A nanobody against a GyrI-like domain-containing protein

A phenylalanine on one of the target's helices marks this site, with more aromatic residues nearby and a partly acidic loop to one side. The target is a GyrI-like domain-containing protein from the Terrabacteria group, and the binder is a nanobody. Nothing here is measured in a lab: every structure and every outcome is a computer prediction.

Target sequence: MEFGEANVEVKSIPEMYVAYLRHIGPYAGDTALFARLFGQLFSWAGPRGLLGPDTKVVSIYQDDPGITDEERLRVDAAITVPVGTPAEGEIGTRTVPAGTYAVGHFEILPHQYSEIWQTMMGQWLPESGYQCSDGPCLEVYLNKAGDDPESTHIVELCIPVKPL

Starting nanobody: DVQLVESGGGVVQPGGSLRLSCVASGYLYWAWIIGWYRQAPGKEREKVAHITLFLDITYADSAKGRFTISRDESKNTVYLQMNSLRPEDTAAYYCRAIIFIDREDYWGQGTLVTVSS

The two are predicted to dock like this:
């Protein structure tokens, strides 16, 4: 398979309360960065009983890399947590508001993340009848046990949208 | 220092049982996936079982019905209970932690399992 094919649906996503770690600066292709951020987040959340079957694991992209200088780009590594979970040290908490998103479901090889974002933004969106709205993009990780490092990753890409 | 330390290997007769333990440094215990792999002499390393932080579990076909993976938070330990052992289960067994789904993995040094009469 040369490329993943998106199954894209426009839908409302309910608000989420998240615990997160923010990185400011370049992140593209820096897989060690994401592992460190999520590893720190999981090692904080686990002993506190905050990880469960309903926990969502999400990267939140705050800025458009086509507009914002690379050194000012913000990405949050995040997990959903119960409302009222306190912030602690570098780990912040906040509400991600409900919104309308184009949600693309992809099953990809580990090196194809850039490709699926290009598919959503460069191929699907221009033909969709929608435009980007304000708000961050989301990358939701849906992998289940049994995924080998060389096997497929199951992800949803979420772009906030409004009608043209 | 972060590390994975396996134990519980040994020599056992066909049909016997062993329980392997993988003690993970605190950071590694909370990896996205912890799993067991094995490598028989002259063969490639192969997956045996995975368990996620969210308790989703997968087994290789060769392990289904005979092996059980589990986690014990109080001991930062992941276990592989191996029952109905066969000579073809003879291998070095390795614990692996995958910190995040597509990045950073750590391997233990391995523990030897020999199934022979």
């Amino acid at each position: 398979m040369e490329f993943g094919e998106a199954n894209v649906e426009v839908k409302s996503i309910p608000e989420m309360y998240v615990a997160y770690l923010r990185h400011i600066g370049p992140y593209a292709g820096d897989t060690a960065l994401f592992a460190r951020l999520f590893g720190q987040l999981f090692s904080w959340a686990g002993p506190r009983g905050l990880l469960g079957p309903d926990t969502k694991v999400v990267s939140i992209y705050q800025d458009d890399p086509g507009i914002t200088d690379e050194e000012r780009l913000r990405v949050d590594a995040a997990i959903t947590v119960p409302v009222g979970t306190p912030a602690e040290g570098e780990i912040g908490t906040r509400t991600v508001p409900a919104g309308t998103y184009a949600v693309g479901h992809f099953e990809i090889l580990p090196h194809q993340y850039s490709e699926i974002w290009q598919t959503m933004m460069g191929q699907w969106l221009p033909e969709s009848g929608y435009q980007c709205s304000d708000g961050p993009c989301l990358e939701v990780y849906l992998n289940k046990a049994g995924d080998d490092p060389e096997s497929t990753h199951i992800v949803e890409l979420c772009i906030p949208v409004k009608p043209l | 220092d972060v590390q994975l330390v396996e134990s519980g290997g040994g020599v056992v007769q066909p049909g016997g049982s062993l329980r392997l333990s993988c003690v993970a440094s605190g950071y590694l215990y909370w990896a996205w996936i912890i799993g067991w792999y094995r490598q028989a002499p002259g063969k490639e390393r192969e997956k045996v079982a995975h368990i996620t932080l969210f308790l989703d579990i997968t087994y290789a076909d060769s392990a289904k019905g005979r092996f059980t993976i589990s986690r014990d938070e109080s001991k930062n330990t992941v276990y592989l209970q191996m029952n109905s052992l066969r000579p073809e289960d003879t291998a070095a067994y390795y614990c692996r932690a995958i910190i995040f789904i597509d990045r950073e993995d750590y391997w233990g040094q391995g523990t030897l399992v020999t199934v022979s009469s």

Numbering runs sequentially along each chain, not by an antibody scheme. The phenylalanine is target F42, and the loop runs from target N143 to E150. All mutations are in the binder. Each mutant is built on and compared with the reference, the best design so far.

What does W30F/R96E do? This mutant is expected to be a far weaker binder. In the reference, W30 of CDR1 lies across target F42, S43, G46 and P47, and R96 of CDR3 touches target P149. The mutant cannot be placed reliably. A smaller ring may cover less of the helix, and glutamate may be repelled by the acidic loop, but the two effects cannot be separated.

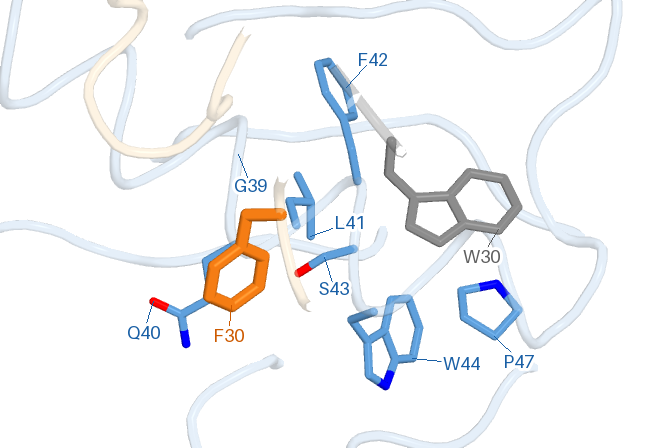
W30F laid onto the earlier pose near target F42, S43 and P47, with the old side chain gray, the new one orange and target residues blue. Throughout, dashed lines are the polar contacts of just the one model drawn; the description keeps to bonds found in a majority of the models.

How does D56Q/D102L fare? Much weaker binding is predicted, with no dependable pose. Binder D56 in CDR2 only grazes target K144 and A145, while D102 in CDR3 rests against target H153. Both mutations remove a negative charge, but these modest contacts do not explain so large a loss.

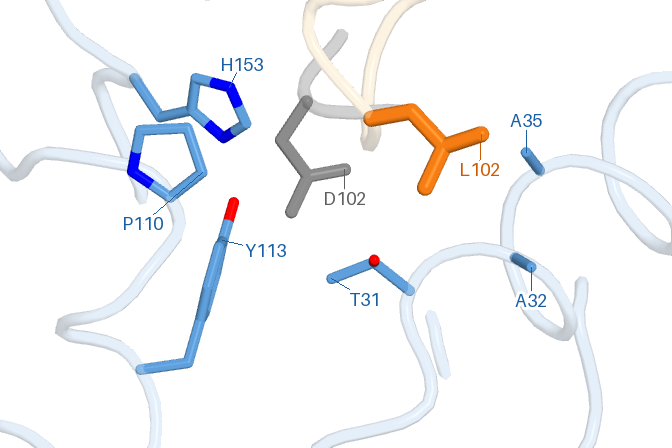
D102L with target T31, A35, Y113 and H153.

What follows from L53G/R103L? We expect a far weaker binder. L53 in CDR2 makes hydrophobic contact with target F42 and L51, and R103 in CDR3 hydrogen-bonds to target T31. Glycine leaves no side chain for the first job, and leucine cannot do the second. The mutant's position is uncertain, and either change could be responsible.

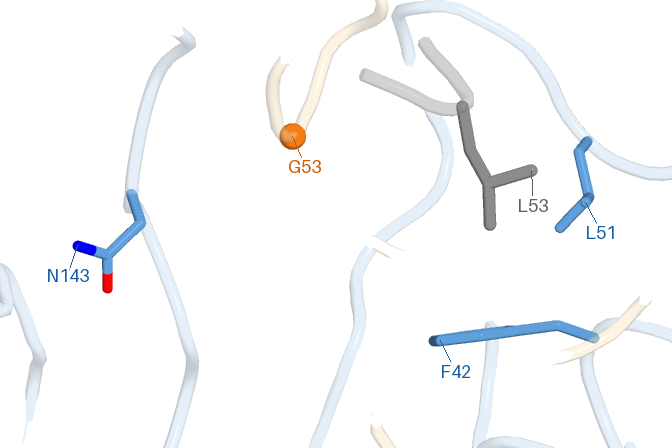
L53G laid onto the earlier pose, with target F42, L51 and N143.

And W32L/R103L? It too is expected to bind much more weakly, and finds no convincing pose. W32 in CDR1 sits against target F42 and V57, a greasy surface that leucine would probably cover less fully. Since R103L is again paired with another mutation, its own effect stays unknown.

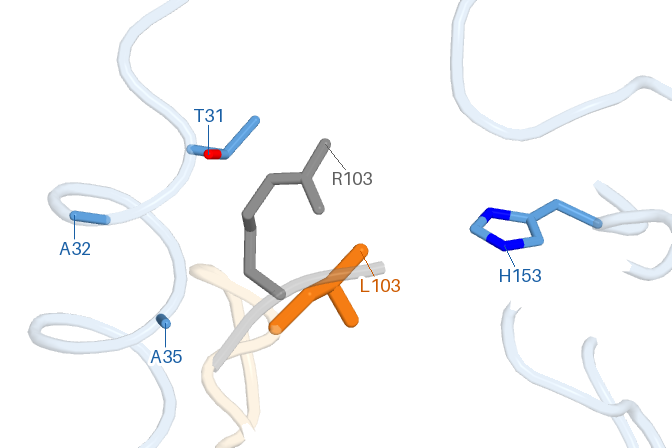
R103L laid onto the earlier pose, with target T31, A32, A35 and H153.

What happens with W30L/D102Q? The prediction is a far weaker binder with no trustworthy placement. The binder gives up the broad ring over target F42 to P47 and the charge beside target H153. Both positions have now changed in other poor mutants, though never alone.

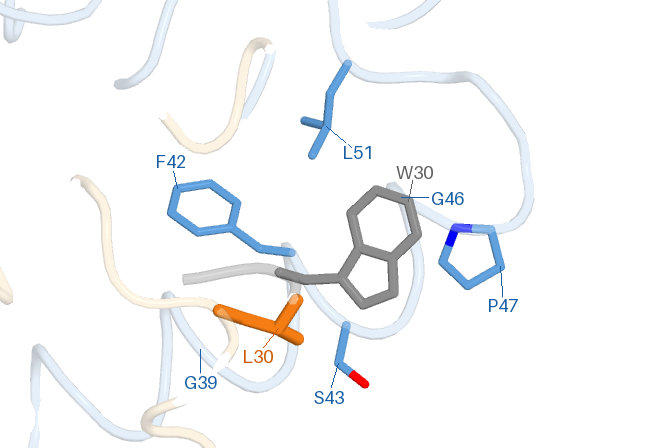
W30L with target F42, S43, G46, P47 and L51.

What does R103G do? This mutant is expected to be a stronger binder and becomes the reference. The hydrogen bond to target T31 disappears, and glycine makes no lasting contact. Binder K47 also loses its hydrogen bond to the backbone of target G146, and binder E104 leaves target A35. Lost contacts do not explain a gain; perhaps glycine lets CDR3 bend more comfortably.

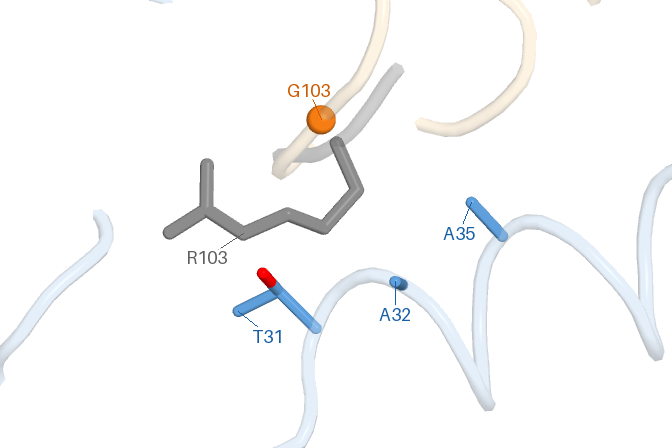
R103G with target T31, A32 and A35.

How does Y27L/F100L compare? Predicted binding falls steeply, and no reliable pose emerges. In the starting design, Y27 of CDR1 touches target G39, while F100 of CDR3 sits among target F34, A35, F38, F42 and Y141. Losing a ring from that aromatic cluster is a plausible cause, although Y27L may contribute.

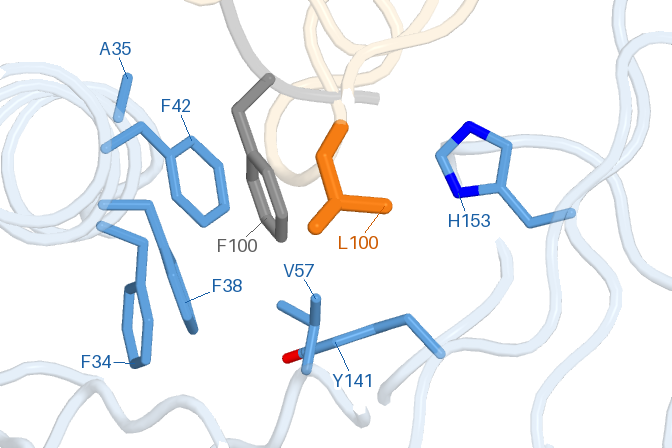
F100L with target F34, A35, F38, F42, V57 and Y141.

What comes of W30Y/I99A? A much weaker binder is expected. Y30 keeps the helix contacts but misses target L51, which W30 reaches in the current reference. A99 in CDR3 still touches target A35, as isoleucine does, but with less hydrophobic surface. Among other shifts, binder F100 loses target A35 and binder F54 loses target V57.

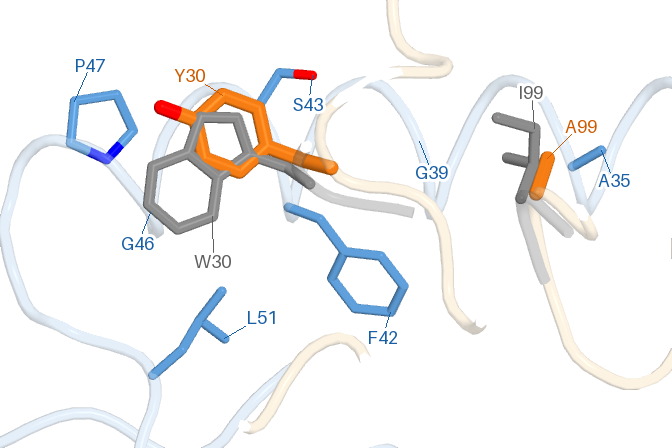
W30Y/I99A with target A35, F42, S43, P47 and L51.

What about W30Y alone? It is expected to be a weaker binder, though by less than the pair. Position 30 again loses target L51, and binder F100 leaves target F42. Tryptophan's larger ring system seems to bridge the helix and L51 better than tyrosine can. The comparison also suggests that I99A adds a cost of its own. The reference stays unchanged.

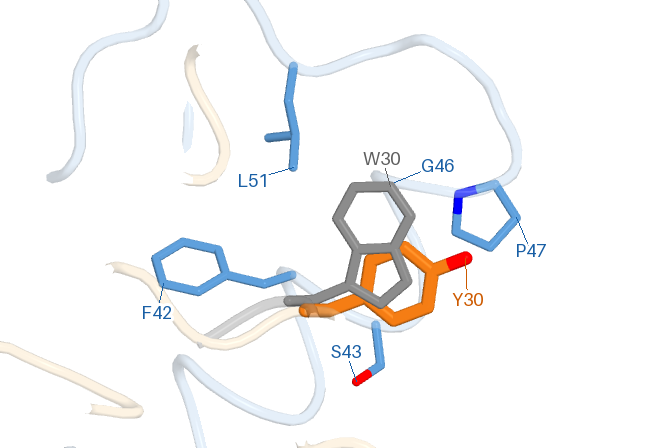
W30Y with target F42, S43, G46, P47 and L51.

What is the effect of L53I/T58D? Stronger binding is predicted, and both CDR2 mutations are carried forward. I53 keeps leucine's contacts with target F42 and L51. Where T58 only brushes the loop, D58 settles against target A145 and G146. Binder H50 and T52 gain contact with A145, and H50 hydrogen-bonds to its backbone. A closer fit to the loop may explain the gain, but neither mutation can take sole credit.

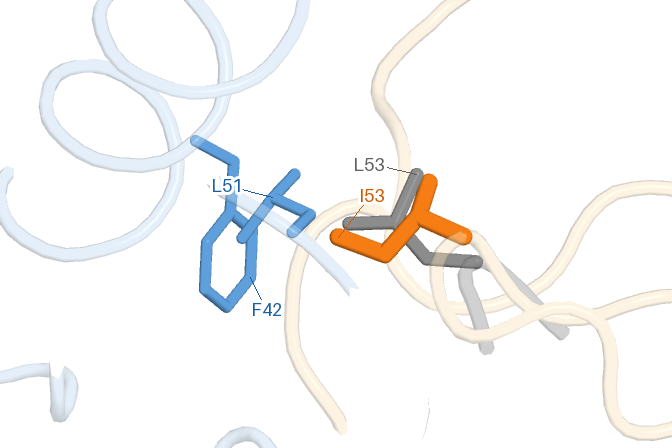
L53I with target F42 and L51.

How does Y27F do? We expect a weaker binder. Either ring only skims target S43, so removing the hydroxyl changes little locally. Elsewhere, binder H50 and D56 lose their hydrogen bonds to the backbone of target A145, and D56 leaves target K144. Those losses may account for the result, though the contacts do not show how the hydroxyl influences them.

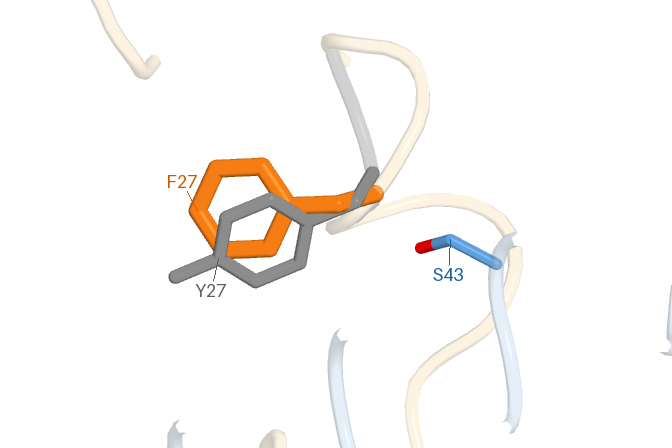
Y27F with target S43.

What does W32R/F100M bring? This mutant is expected to be a far weaker binder, and its pose is unresolved. In the reference, W32 meets target F42, V57 and Y141, and F100 meets target F34, A35, F38 and Y141. Arginine brings charge to a largely hydrophobic surface, and methionine swaps a flat ring for a flexible chain. Either could be costly.

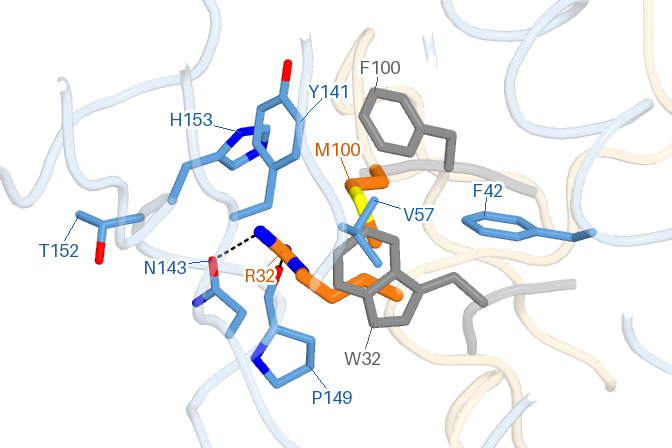
W32R/F100M with target F42, V57, Y141, N143 and H153.

Where does T52N/I101F lead? It gives what is expected to be a stronger binder, and the new reference. In CDR3, I101 contacts target Y141, N143, P149 and H153, with a backbone hydrogen bond to H153. F101 lacks that bond but reaches target F34, A35 and F38 while keeping Y141 and H153. Binder F100 leaves F34, and binder W30 regains target L51. In CDR2, N52 only lightly touches target N143 to A145, where threonine rests on A145. The new ring's fit in the aromatic cluster is an appealing explanation, but the mutations are not tested apart.

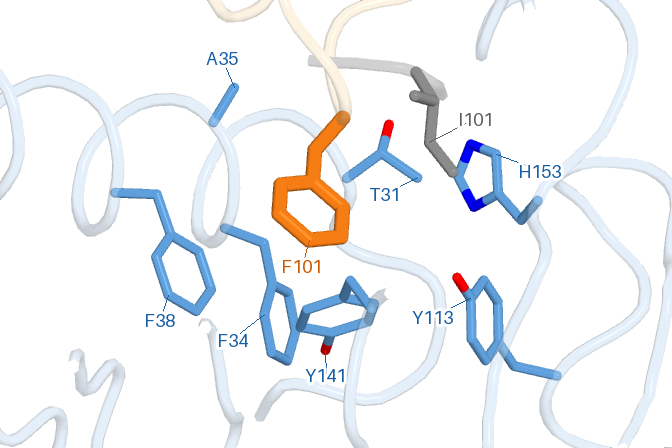
I101F, with the old binder laid onto the new pose, among target F34, A35, F38, Y141 and H153.

What happens with W30Y/F101Y? Predicted binding is weaker. Y30 once more misses target L51. Y101 loses target F38, reaches target T31 and Y113, and makes a backbone hydrogen bond to target H153. Binder F100 shifts from target N143, P149 and H153 toward F38 and F42. Because W30Y already carries a cost on its own, the loss cannot be pinned on F101Y.

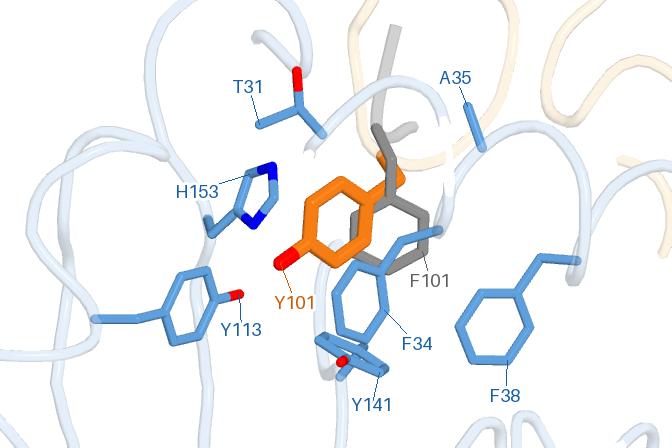
F101Y with target T31, F34, F38, Y113, Y141 and H153.

And N52L? It is expected to be a far weaker binder. Leucine makes firmer contact with target A145 than asparagine does, but the whole pose moves. Binder H50 loses A145 and its hydrogen bond there, binder W32 leaves target V57, and binder F100 moves onto target F38, F42 and V57. Threonine and asparagine both fit at position 52, so this spot beside the loop seems to suit a small polar side chain better than a bulkier hydrophobic one.

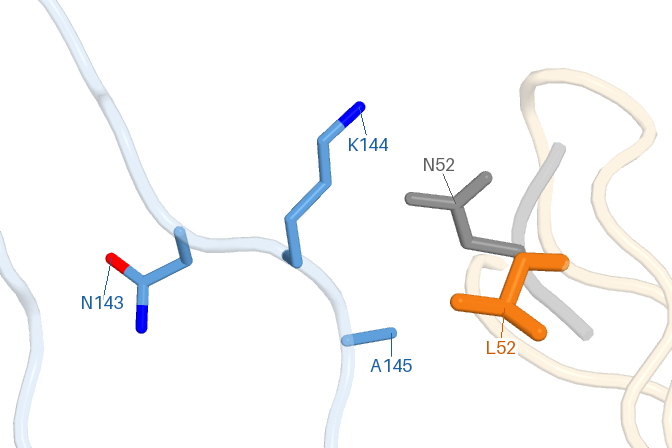
N52L with target N143, K144 and A145.

The best design overall carries T52N/L53I/T58D/I101F/R103G. It is expected to be a far stronger binder than the start, and its interface is modelled with confidence.

Final nanobody: DVQLVESGGGVVQPGGSLRLSCVASGYLYWAWIIGWYRQAPGKEREKVAHINIFLDIDYADSAKGRFTISRDESKNTVYLQMNSLRPEDTAAYYCRAIIFFDGEDYWGQGTLVTVSS

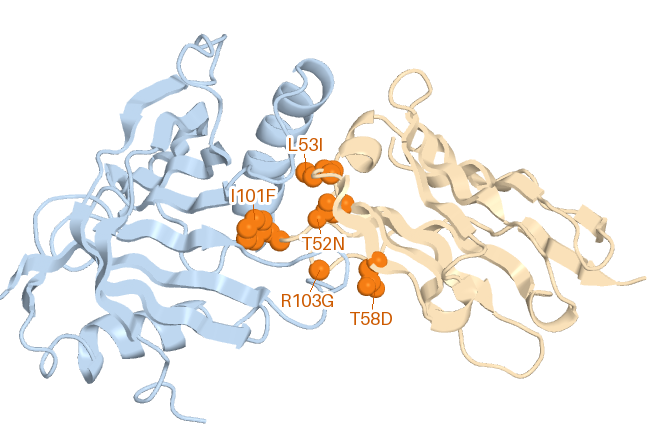
The final complex, with the target pale blue, the binder pale orange and side chains that differ from the start as orange spheres.

For this target, the predictions favor broad hydrophobic cover around its F42, L51 and V57, supplied by binder W30, W32, I53 and F54. The case for tryptophan at position 30 is the most direct. They also favor a pair of CDR3 rings, with F101 among target F34, A35 and F38, and F100 beside target Y141, N143, P149 and H153. Glycine is preferred to arginine at binder position 103, despite the lost hydrogen bond.

Along the target's loop, the predictions favor polar partners. Binder H50 and D56 hydrogen-bond to the backbone of target A145, with N52 and D58 alongside. Binder R96 forms salt bridges with target D148 and E150, although binder D105 puts a like charge near E150. The changes to avoid are leucine at binder position 52, tyrosine at 30, phenylalanine at 27 and probably alanine at 99. Replacing the rings at 32 and 100 also looks risky, though that evidence comes only from paired mutations.